We began with a 73-residue minibinder that laid three strands against a bacterial NUDIX domain-containing protein. No binding was measured; every structure and outcome here came from computational prediction.

Starting design: MKNFKARMFFRLKEQNGKKKLVVYAPVEVEDLPDMVVVFKFIFPADEKIDYDKIIEEILKEVEKTIEELKKRQ

Target: MEKRTVEKVVAYVVAEGRLLVFIHPLHPEAGLQVPAGTIERNEAPEAAVLRELCEETGLSIFARPEYLGAGLYDMSPFGRAELHQRHFFRVPLLQGAPERWRHLEASGGIAAPEVFEFSWVPITAIPPLAAGQGAFLHAIAILA

Structure prediction before any mutation:
Amino acid sequence: MEKRTVEKVVAYVVAEGRLLVFIHPLHPEAGLQVPAGTIERNEAPEAAVLRELCEETGLSIFARPEYLGAGLYDMSPFGRAELHQRHFFRVPLLQGAPERWRHLEASGGIAAPEVFEFSWVPITAIPPLAAGQGAFLHAIAILA
Amino acid sequence: MKNFKARMFFRLKEQNGKKKLVVYAPVEVEDLPDMVVVFKFIFPADEKIDYDKIIEEILKEVEKTIEELKKRQ
């Protein structure tokens, strides 16, 4: 049986030589991540990445996202028969943000909100990102 | 007067038995190239939705915010 392909965006939000990262404080085993989400029907990938950033981070003022490329990621190790076609973007932040903050996203509607804890890492020393999210980090090191 | 481009994405959500219309609007401002401001609006949606009125309210608030941002540049 062929796996479903799901269209996704992944955002490398950058500011002052640093990359925005997060953890789920209630599920630290999920690892270090960057903002990401599903592209909606009839939604351009650039619009999806901005929407996901607003939803997950609470931030709202960015430079125009710069497309870095796409790659497939197999979700089978996570028990899902899905292939994620991930579109990666570099997204410079044009507003101030704390060194660390938590944001609540009520995705799913009926479940408890997901808690995101954001912080910054230097682009020159990015730790391994979970679930293959680091696939295009080489592209932002050149642009920084 | 208004020199911006807005795209609006409408999503119906239900939370605690109440329906809500959530609107995301990434806005590009002509006088501030390379800047995108992402607006989020939430409207009650338990009754029939008047999209023309909602769009008018969104554009009014966007224009107000963009003018304020231009003053701080």
């Amino acid at each position: 049986m062929e796996k479903r392909t799901v269209e996704k965006v992944v955002a490398y939000v950058v500011a002052e030589g640093r990359l925005l990262v997060f953890i789920h404080p209630l599920h630290p085993e999920a690892g270090l991540q960057v903002p990401a989400g599903t592209i909606e029907r009839n939604e351009a990938p650039e619009a999806a990445v901005l929407r996901e950033l607003c939803e997950e981070t609470g931030l709202s003022i960015f430079a125009r996202p710069e497309y870095l490329g796409a790659g497939l990621y197999d979700m089978s190790p996570f028990g899902r028969a899905e292939l994620h076609q991930r579109h990666f973007f570099r997204v410079p932040l044009l507003q101030g943000a704390p060194e660390r903050w938590r944001h609540l996203e009520a995705s799913g509607g009926i479940a408890a909100p997901e808690v995101f804890e954001f912080s910054w890492v230097p682009i020159t020393a990015i730790p391994p990102l979970a679930a293959g999210q680091g696939a295009f980090l080489h592209a932002i090191a050149i642009l920084a | 007067m208004k020199n911006f481009k807005a795209r609006m994405f409408f999503r119906l959500k239900e939370q605690n038995g109440k329906k809500k219309l959530v609107v995301y609007a990434p806005v590009e401002v002509e006088d501030l190239p390379d800047m995108v401001v992402v607006f989020k609006f939430i409207f009650p949606a338990d009754e029939k939705i008047d999209y023309d009125k909602i769009i008018e309210e969104i554009l009014k608030e966007v224009e107000k915010t963009i003018e304020e941002l231009k003053k701080r540049q």

The binder's third strand formed backbone hydrogen bonds with a target loop at Ser60 and Phe62. Its second strand rested on the target's helical surface around Arg51 and Cys54, while Arg11, on its first strand, paired with target Glu40 and Glu55.

## Step 1: Positions 24, 34 and 36

The opening substitutions in the binder were tyrosine 24 to phenylalanine, aspartate 34 to glutamate and valine 36 to isoleucine. Tyr24 had lain against target Arg51, Cys54 and Glu55, hydrogen bonding to the last. Asp34 had shared a backbone hydrogen bond with target Arg64, which Val36 also touched.

The variant ranked better and became the parent sequence. Phe24 kept the packing, and Ile36 additionally reached target Leu50. That extra nonpolar contact may have outweighed the hydrogen bonds lost at positions 24 and 34.

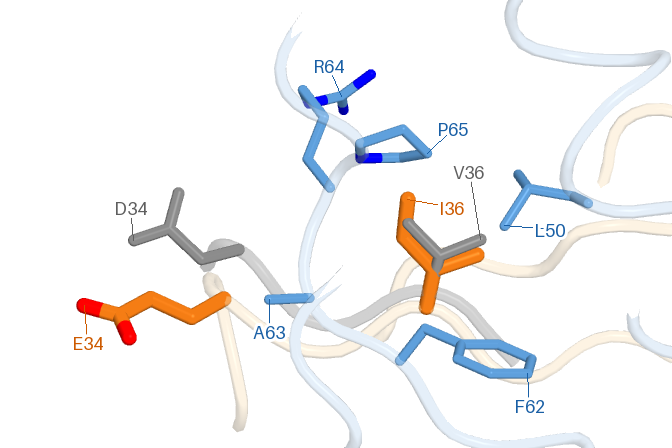
Valine 36 to isoleucine and aspartate 34 to glutamate, with old side chains gray, new ones orange, and target residues including Leu50, Phe62 and Arg64 blue. The close-ups each come from a single predicted structure, whose polar contacts are dashed; a bond that most other predictions lack is treated as absent in the text.

## Step 2: Positions 7 and 26

Next came arginine 7 to glutamate and proline 26 to leucine. Arg7 had sat near the similarly charged target Arg64, and Pro26 had only grazed target Leu50.

Predicted affinity was higher, so both were kept. Leu26 settled against target Ala47 and Leu50, while Glu7 made no lasting contact. Fuller hydrophobic packing, relief of charge repulsion, or both could have been responsible.

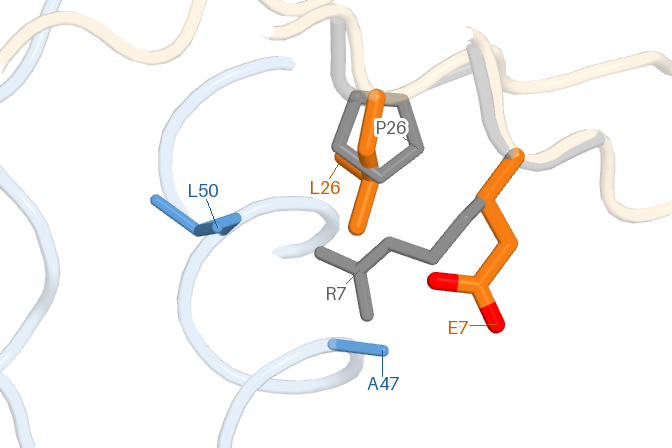
Proline 26 to leucine and arginine 7 to glutamate, with target Ala47 and Leu50.

## Step 3: Positions 9 and 24

This step changed phenylalanine 9 to isoleucine and phenylalanine 24 to methionine. The first ring had covered target Ala47, the second target Arg51, Cys54 and Glu55.

The pair was computed to be unfavorable and was dropped. Ile9 scarcely reached Ala47, and Met24 lost Glu55, suggesting that a flexible chain covered the target helix less well than a ring.

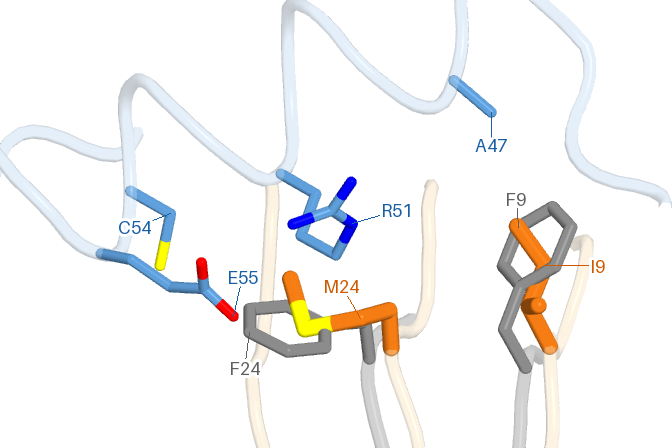
Phenylalanine 24 to methionine and phenylalanine 9 to isoleucine, with target Ala47, Arg51, Cys54 and Glu55.

## Step 4: Positions 11, 36 and 40

Here we had arginine 11 to lysine, isoleucine 36 to leucine and lysine 40 to alanine. Arg11 had paired with target Glu40, Ile36 had contacted target Leu50, Phe62 and Arg64, and Lys40 had brushed target Cys54 and Glu55.

This ranked far worse than the parent sequence. Lys11 kept the salt bridge, but Leu36 lost Leu50 and the binder shifted. Its Phe24 traded target Cys54 and Glu55 for Leu50, and its Leu26 left target Ala47. Leucine's different branching may have disturbed the fit, though it was not tested alone.

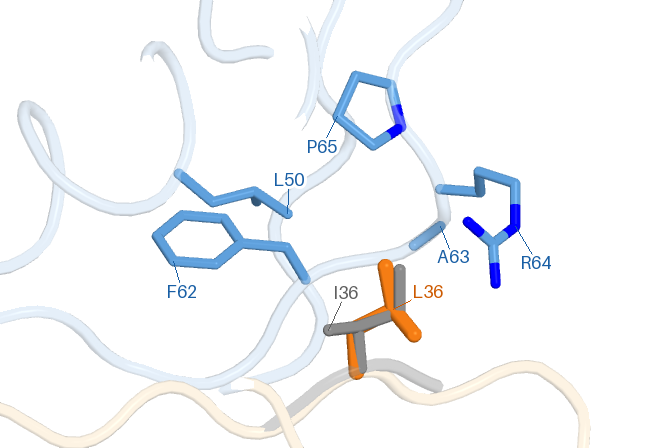
Isoleucine 36 to leucine, with target Leu50, Phe62 and Arg64.

## Step 5: Positions 9 and 37

Phenylalanine 9 to serine came with valine 37 to isoleucine. The old side chains had rested on target Ala47 and Ile61, respectively.

The combination was computed to be favorable and entered the parent sequence. Ser9 made no stable contact, and Ile37 only skimmed target Ser60 and Ile61. Binder Arg11, however, now lay against target Glu40 and gained a salt bridge to Glu43, despite nearing the target's positive Arg51. Perhaps removing the neighboring ring gave it room.

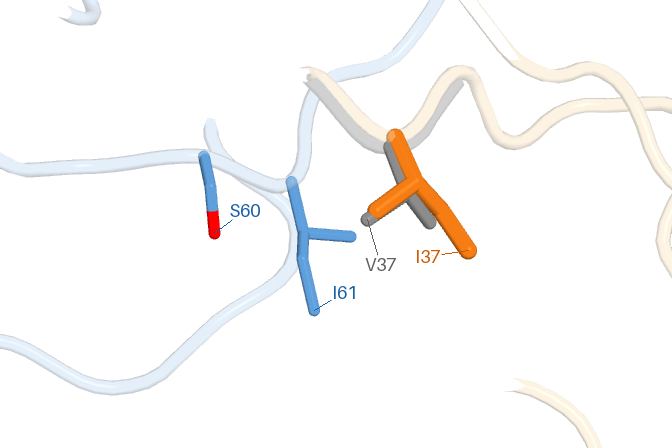
Valine 37 to isoleucine, with target Ser60 and Ile61.

## Step 6: Positions 24 and 26

On the second strand, the substitutions were phenylalanine 24 to glutamine and leucine 26 to tyrosine. Phe24 had spanned target Arg51, Cys54 and Glu55, and Leu26 had covered target Ala47 and Leu50.

Predicted affinity was lower, and neither was kept. Tyr26 preserved the packing and hydrogen bonded to the Ala47 backbone, but Gln24 held only Arg51. Losing the ring at 24 probably cost more than was gained, even with new salt bridges from binder Lys13 and Lys40 to target Glu40 and Glu55.

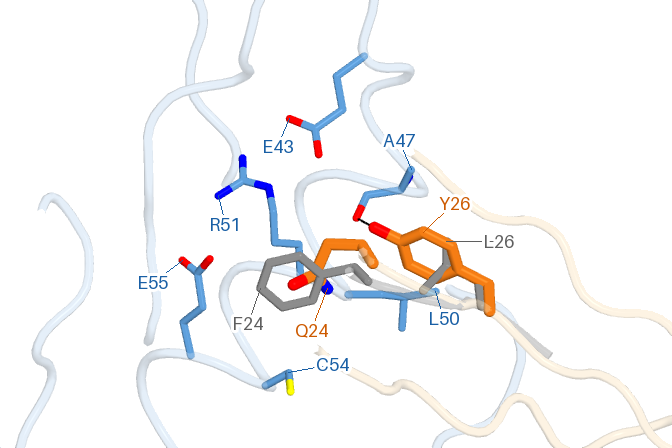
Leucine 26 to tyrosine and phenylalanine 24 to glutamine, with target Ala47, Leu50, Arg51 and Cys54.

## Step 7: Positions 24, 26 and 34

Then came phenylalanine 24 to lysine, leucine 26 to tyrosine and glutamate 34 to isoleucine. Phe24 and Leu26 had sat on the target helix, while Glu34 had lightly touched target Phe62, Ala63, Arg64 and Leu94.

The variant ranked far worse. It could not be placed reliably on the target, so its contacts were unknown. One plausible cause was a positive lysine replacing the ring beside target Arg51.

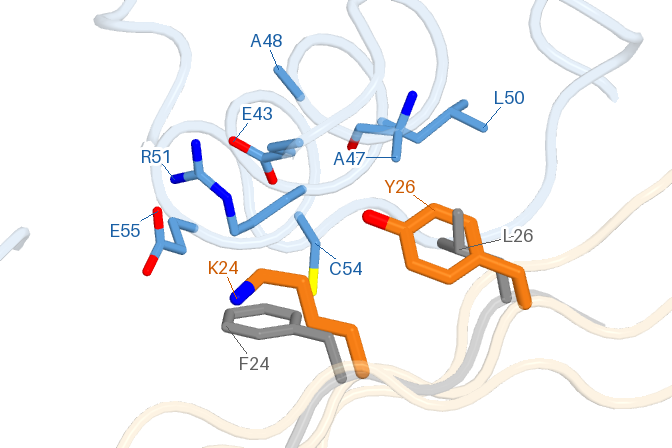
Phenylalanine 24 to lysine and leucine 26 to tyrosine, overlaid on the parent's pose, with target Ala47, Leu50, Arg51 and Glu55.

## Step 8: Positions 2, 25 and 62

This step combined lysine 2 to valine, alanine 25 to valine and valine 62 to isoleucine, in a binder loop, strand and helix. None of the originals had steadily touched the target.

Predicted affinity was essentially unchanged, and the parent sequence stayed. The replacements also lay outside the interface, which likely explained it.

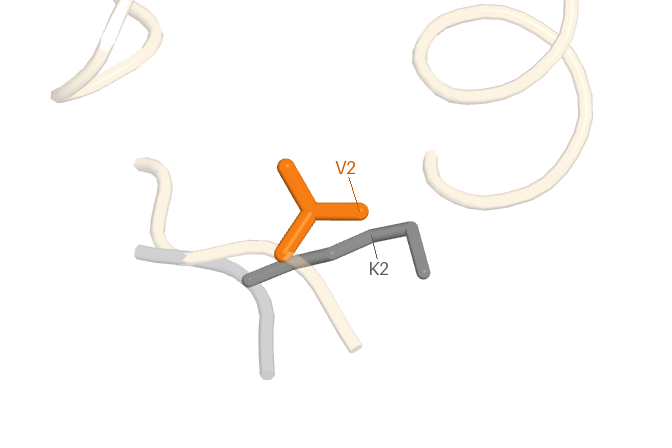
Lysine 2 to valine, with no target residue nearby.

## Step 9: Positions 8, 52 and 72

Methionine 8 to phenylalanine, on the first strand, accompanied aspartate 52 to glutamate and arginine 72 to serine, on the binder's helix. None had held a target contact.

The set was computed to be about neutral and was not retained. Even the added ring found no partner on the target.

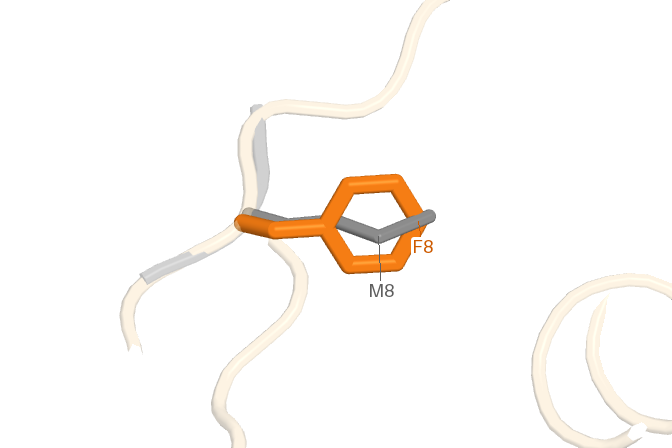
Methionine 8 to phenylalanine, with no target residue in range.

## Step 10: Positions 1 and 15

Methionine 1 to serine and glutamine 15 to isoleucine altered the binder's tip and first strand, where neither residue had engaged the target.

The design ranked about level with the parent sequence, which remained. Ser1 and Ile15 were presumably too remote to matter.

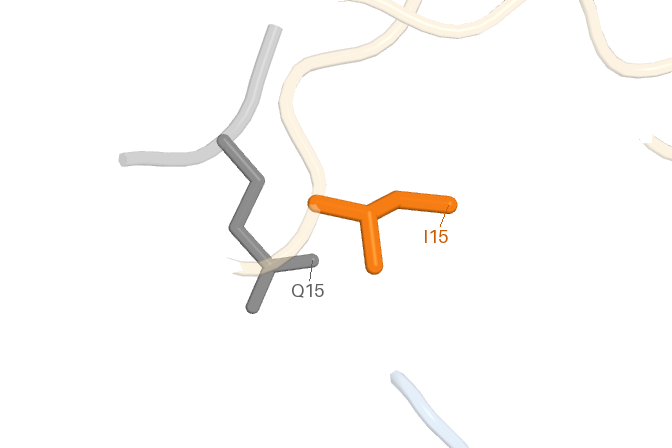
Glutamine 15 to isoleucine, with no target residue close by.

## Step 11: Positions 16 and 35

Two loop substitutions followed, asparagine 16 to glycine and methionine 35 to alanine. Asn16 had lacked a target partner, whereas Met35 had leaned on target Ile61 and Leu94.

Predicted affinity hardly moved, and neither was adopted. Ala35 only grazed target Ile61, Phe62 and Leu94, so methionine's packing apparently contributed little.

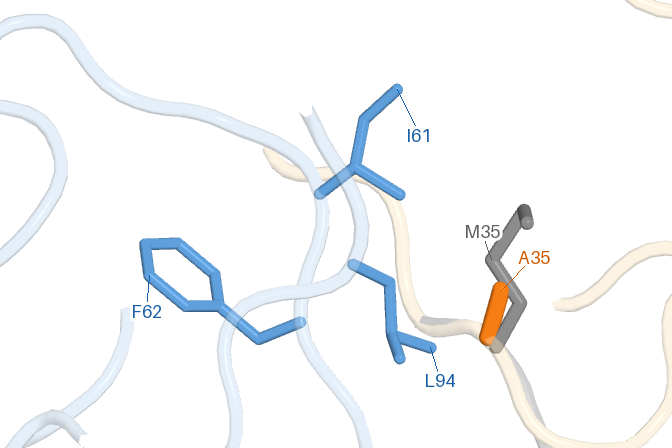
Methionine 35 to alanine, with target Ile61, Phe62 and Leu94.

## Step 12: Positions 11, 35 and 37

Now we had arginine 11 to proline, methionine 35 to leucine and isoleucine 37 to threonine. Arg11 had bridged target Glu40 and Glu43, Met35 had covered target Ile61 and Leu94, and Ile37 had skimmed target Ser60 and Ile61.

These were computed to be strongly unfavorable. Leu35 and Thr37 kept similar contacts, and binder Glu34 gained a backbone hydrogen bond to target Arg64, but Pro11 lost the salt bridges. That loss seemed the likeliest cause, and proline, lacking a backbone amide hydrogen, may also have strained the strand.

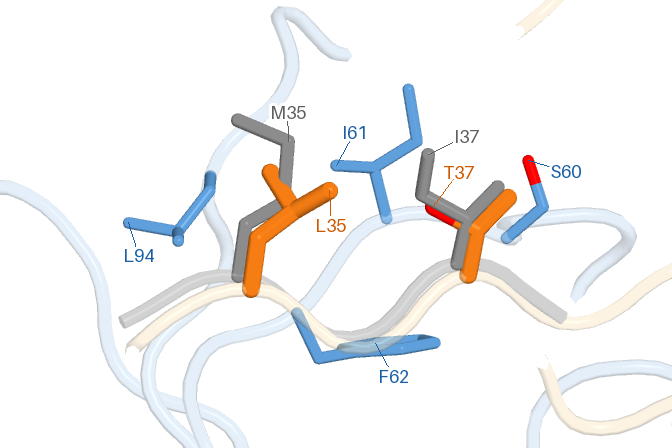
Methionine 35 to leucine and isoleucine 37 to threonine, with target Ser60, Ile61 and Leu94.

## Step 13: Positions 2 and 35

Lysine 2 to valine and methionine 35 to alanine reappeared together. Only Met35 had been in steady contact, with target Ile61 and Leu94.

The variant ranked about the same, leaving the parent sequence in place. Ala35 again made only glancing contact, supporting the idea that bulk there was dispensable.

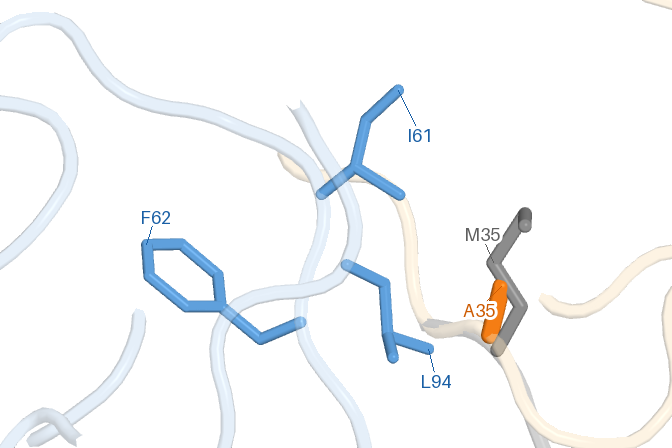
Methionine 35 to alanine, beside target Ile61, Phe62 and Leu94.

## Step 14: Positions 11 and 36

This step paired arginine 11 to alanine with isoleucine 36 to tyrosine. Arg11 had engaged target Glu40 and Glu43, and Ile36 had nestled against target Leu50 and Arg64, its backbone bonded to Phe62.

Predicted affinity was much lower. Tyr36 kept those contacts and added a hydrogen bond to Arg64, whereas Ala11 lost touch with the target. Suspicion again fell on the missing arginine, although tyrosine's bulk could have contributed.

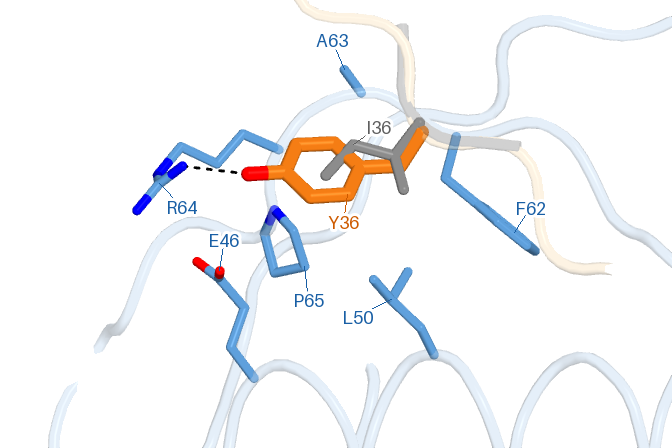
Isoleucine 36 to tyrosine, with target Leu50, Phe62 and Arg64.

## Step 15: Positions 40 and 63

Lysine 40 to methionine came with glutamate 63 to arginine. Lys40 had brushed target Cys54 and Glu55, and binder Glu63 had made no persistent contact.

The computed effect was negligible, and neither was carried forward. Met40 touched the same residues just as lightly and Arg63 stayed clear, suggesting that neither charge mattered much.

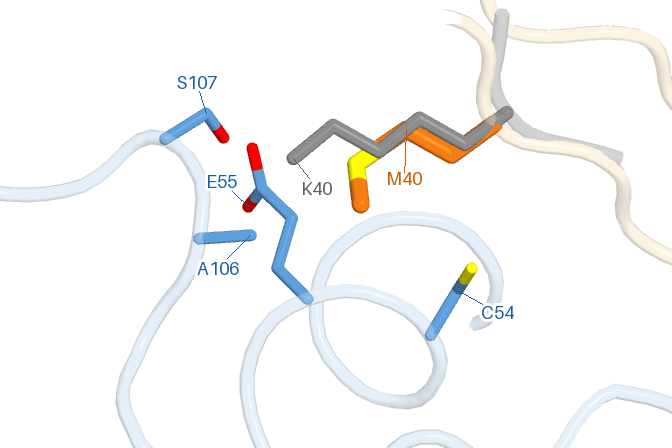
Lysine 40 to methionine, with target Cys54 and Glu55.

## Step 16: Positions 28, 37 and 69

The substitutions here were glutamate 28 to aspartate, isoleucine 37 to lysine and leucine 69 to lysine. Glu28 had formed a salt bridge with target Arg64, Ile37 had skimmed target Ser60 and Ile61, and Leu69 had rested on Ile61.

The design ranked far worse. Asp28 kept the bridge, and Lys37 hydrogen bonded to Ser60 and lay along Ile61. But Lys69 scarcely reached Ile61, and binder Val38 lost target Leu50. Crowding charges around the nonpolar Ile61 may have been costly.

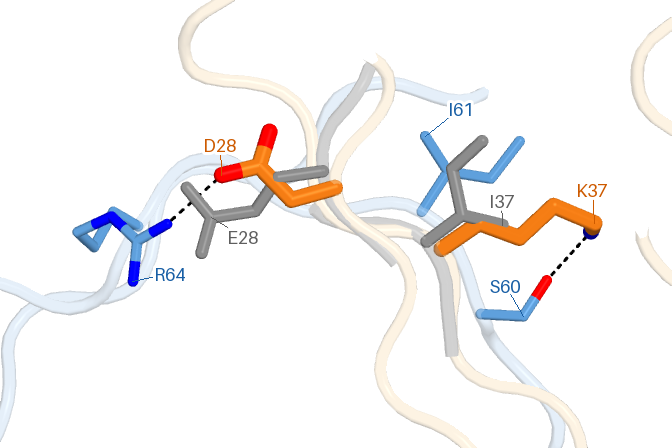
Isoleucine 37 to lysine and glutamate 28 to aspartate, with target Ser60, Ile61 and Arg64.

## The design and its interface

The best design overall came from step 5, combined the substitutions of steps 1, 2 and 5, and ranked far better than the start.

Final design: MKNFKAEMSFRLKEQNGKKKLVVFALVEVEDLPEMIIVFKFIFPADEKIDYDKIIEEILKEVEKTIEELKKRQ

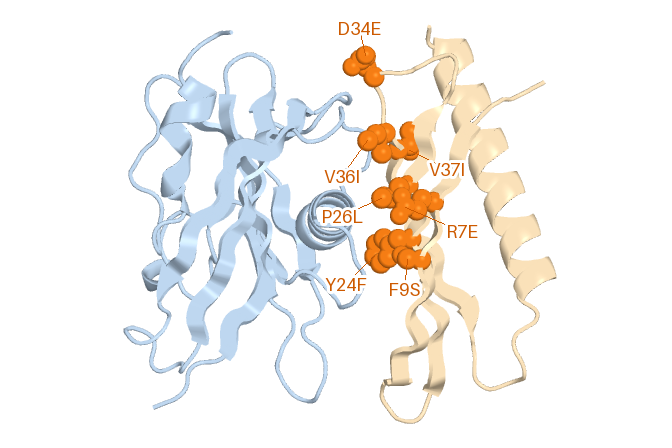
The final complex, with the target pale blue, the binder pale orange and side chains differing from the start as orange spheres.

So what did this target want? The predictions favored a binder with arginine at 11, facing target Glu40 and Glu43, and with phenylalanine at 24 and leucine at 26 covering the target helix. They favored beta-branched, nonpolar Ile36 and Val38, which met target Leu50 while their backbones paired with target Phe62 and Ser60. At the edges, binder Glu28 offered a negative charge to target Arg64, and binder Leu69 a nonpolar surface to target Ile61. Bulk at binder positions 9 and 35 appeared unnecessary.

The predictions disfavored designs that replaced Arg11, removed the ring at 24, put leucine or tyrosine at 36, or placed lysines at 37 and 69, and new polar contacts did not rescue them. Because substitutions always came in groups, each preference remained an inference.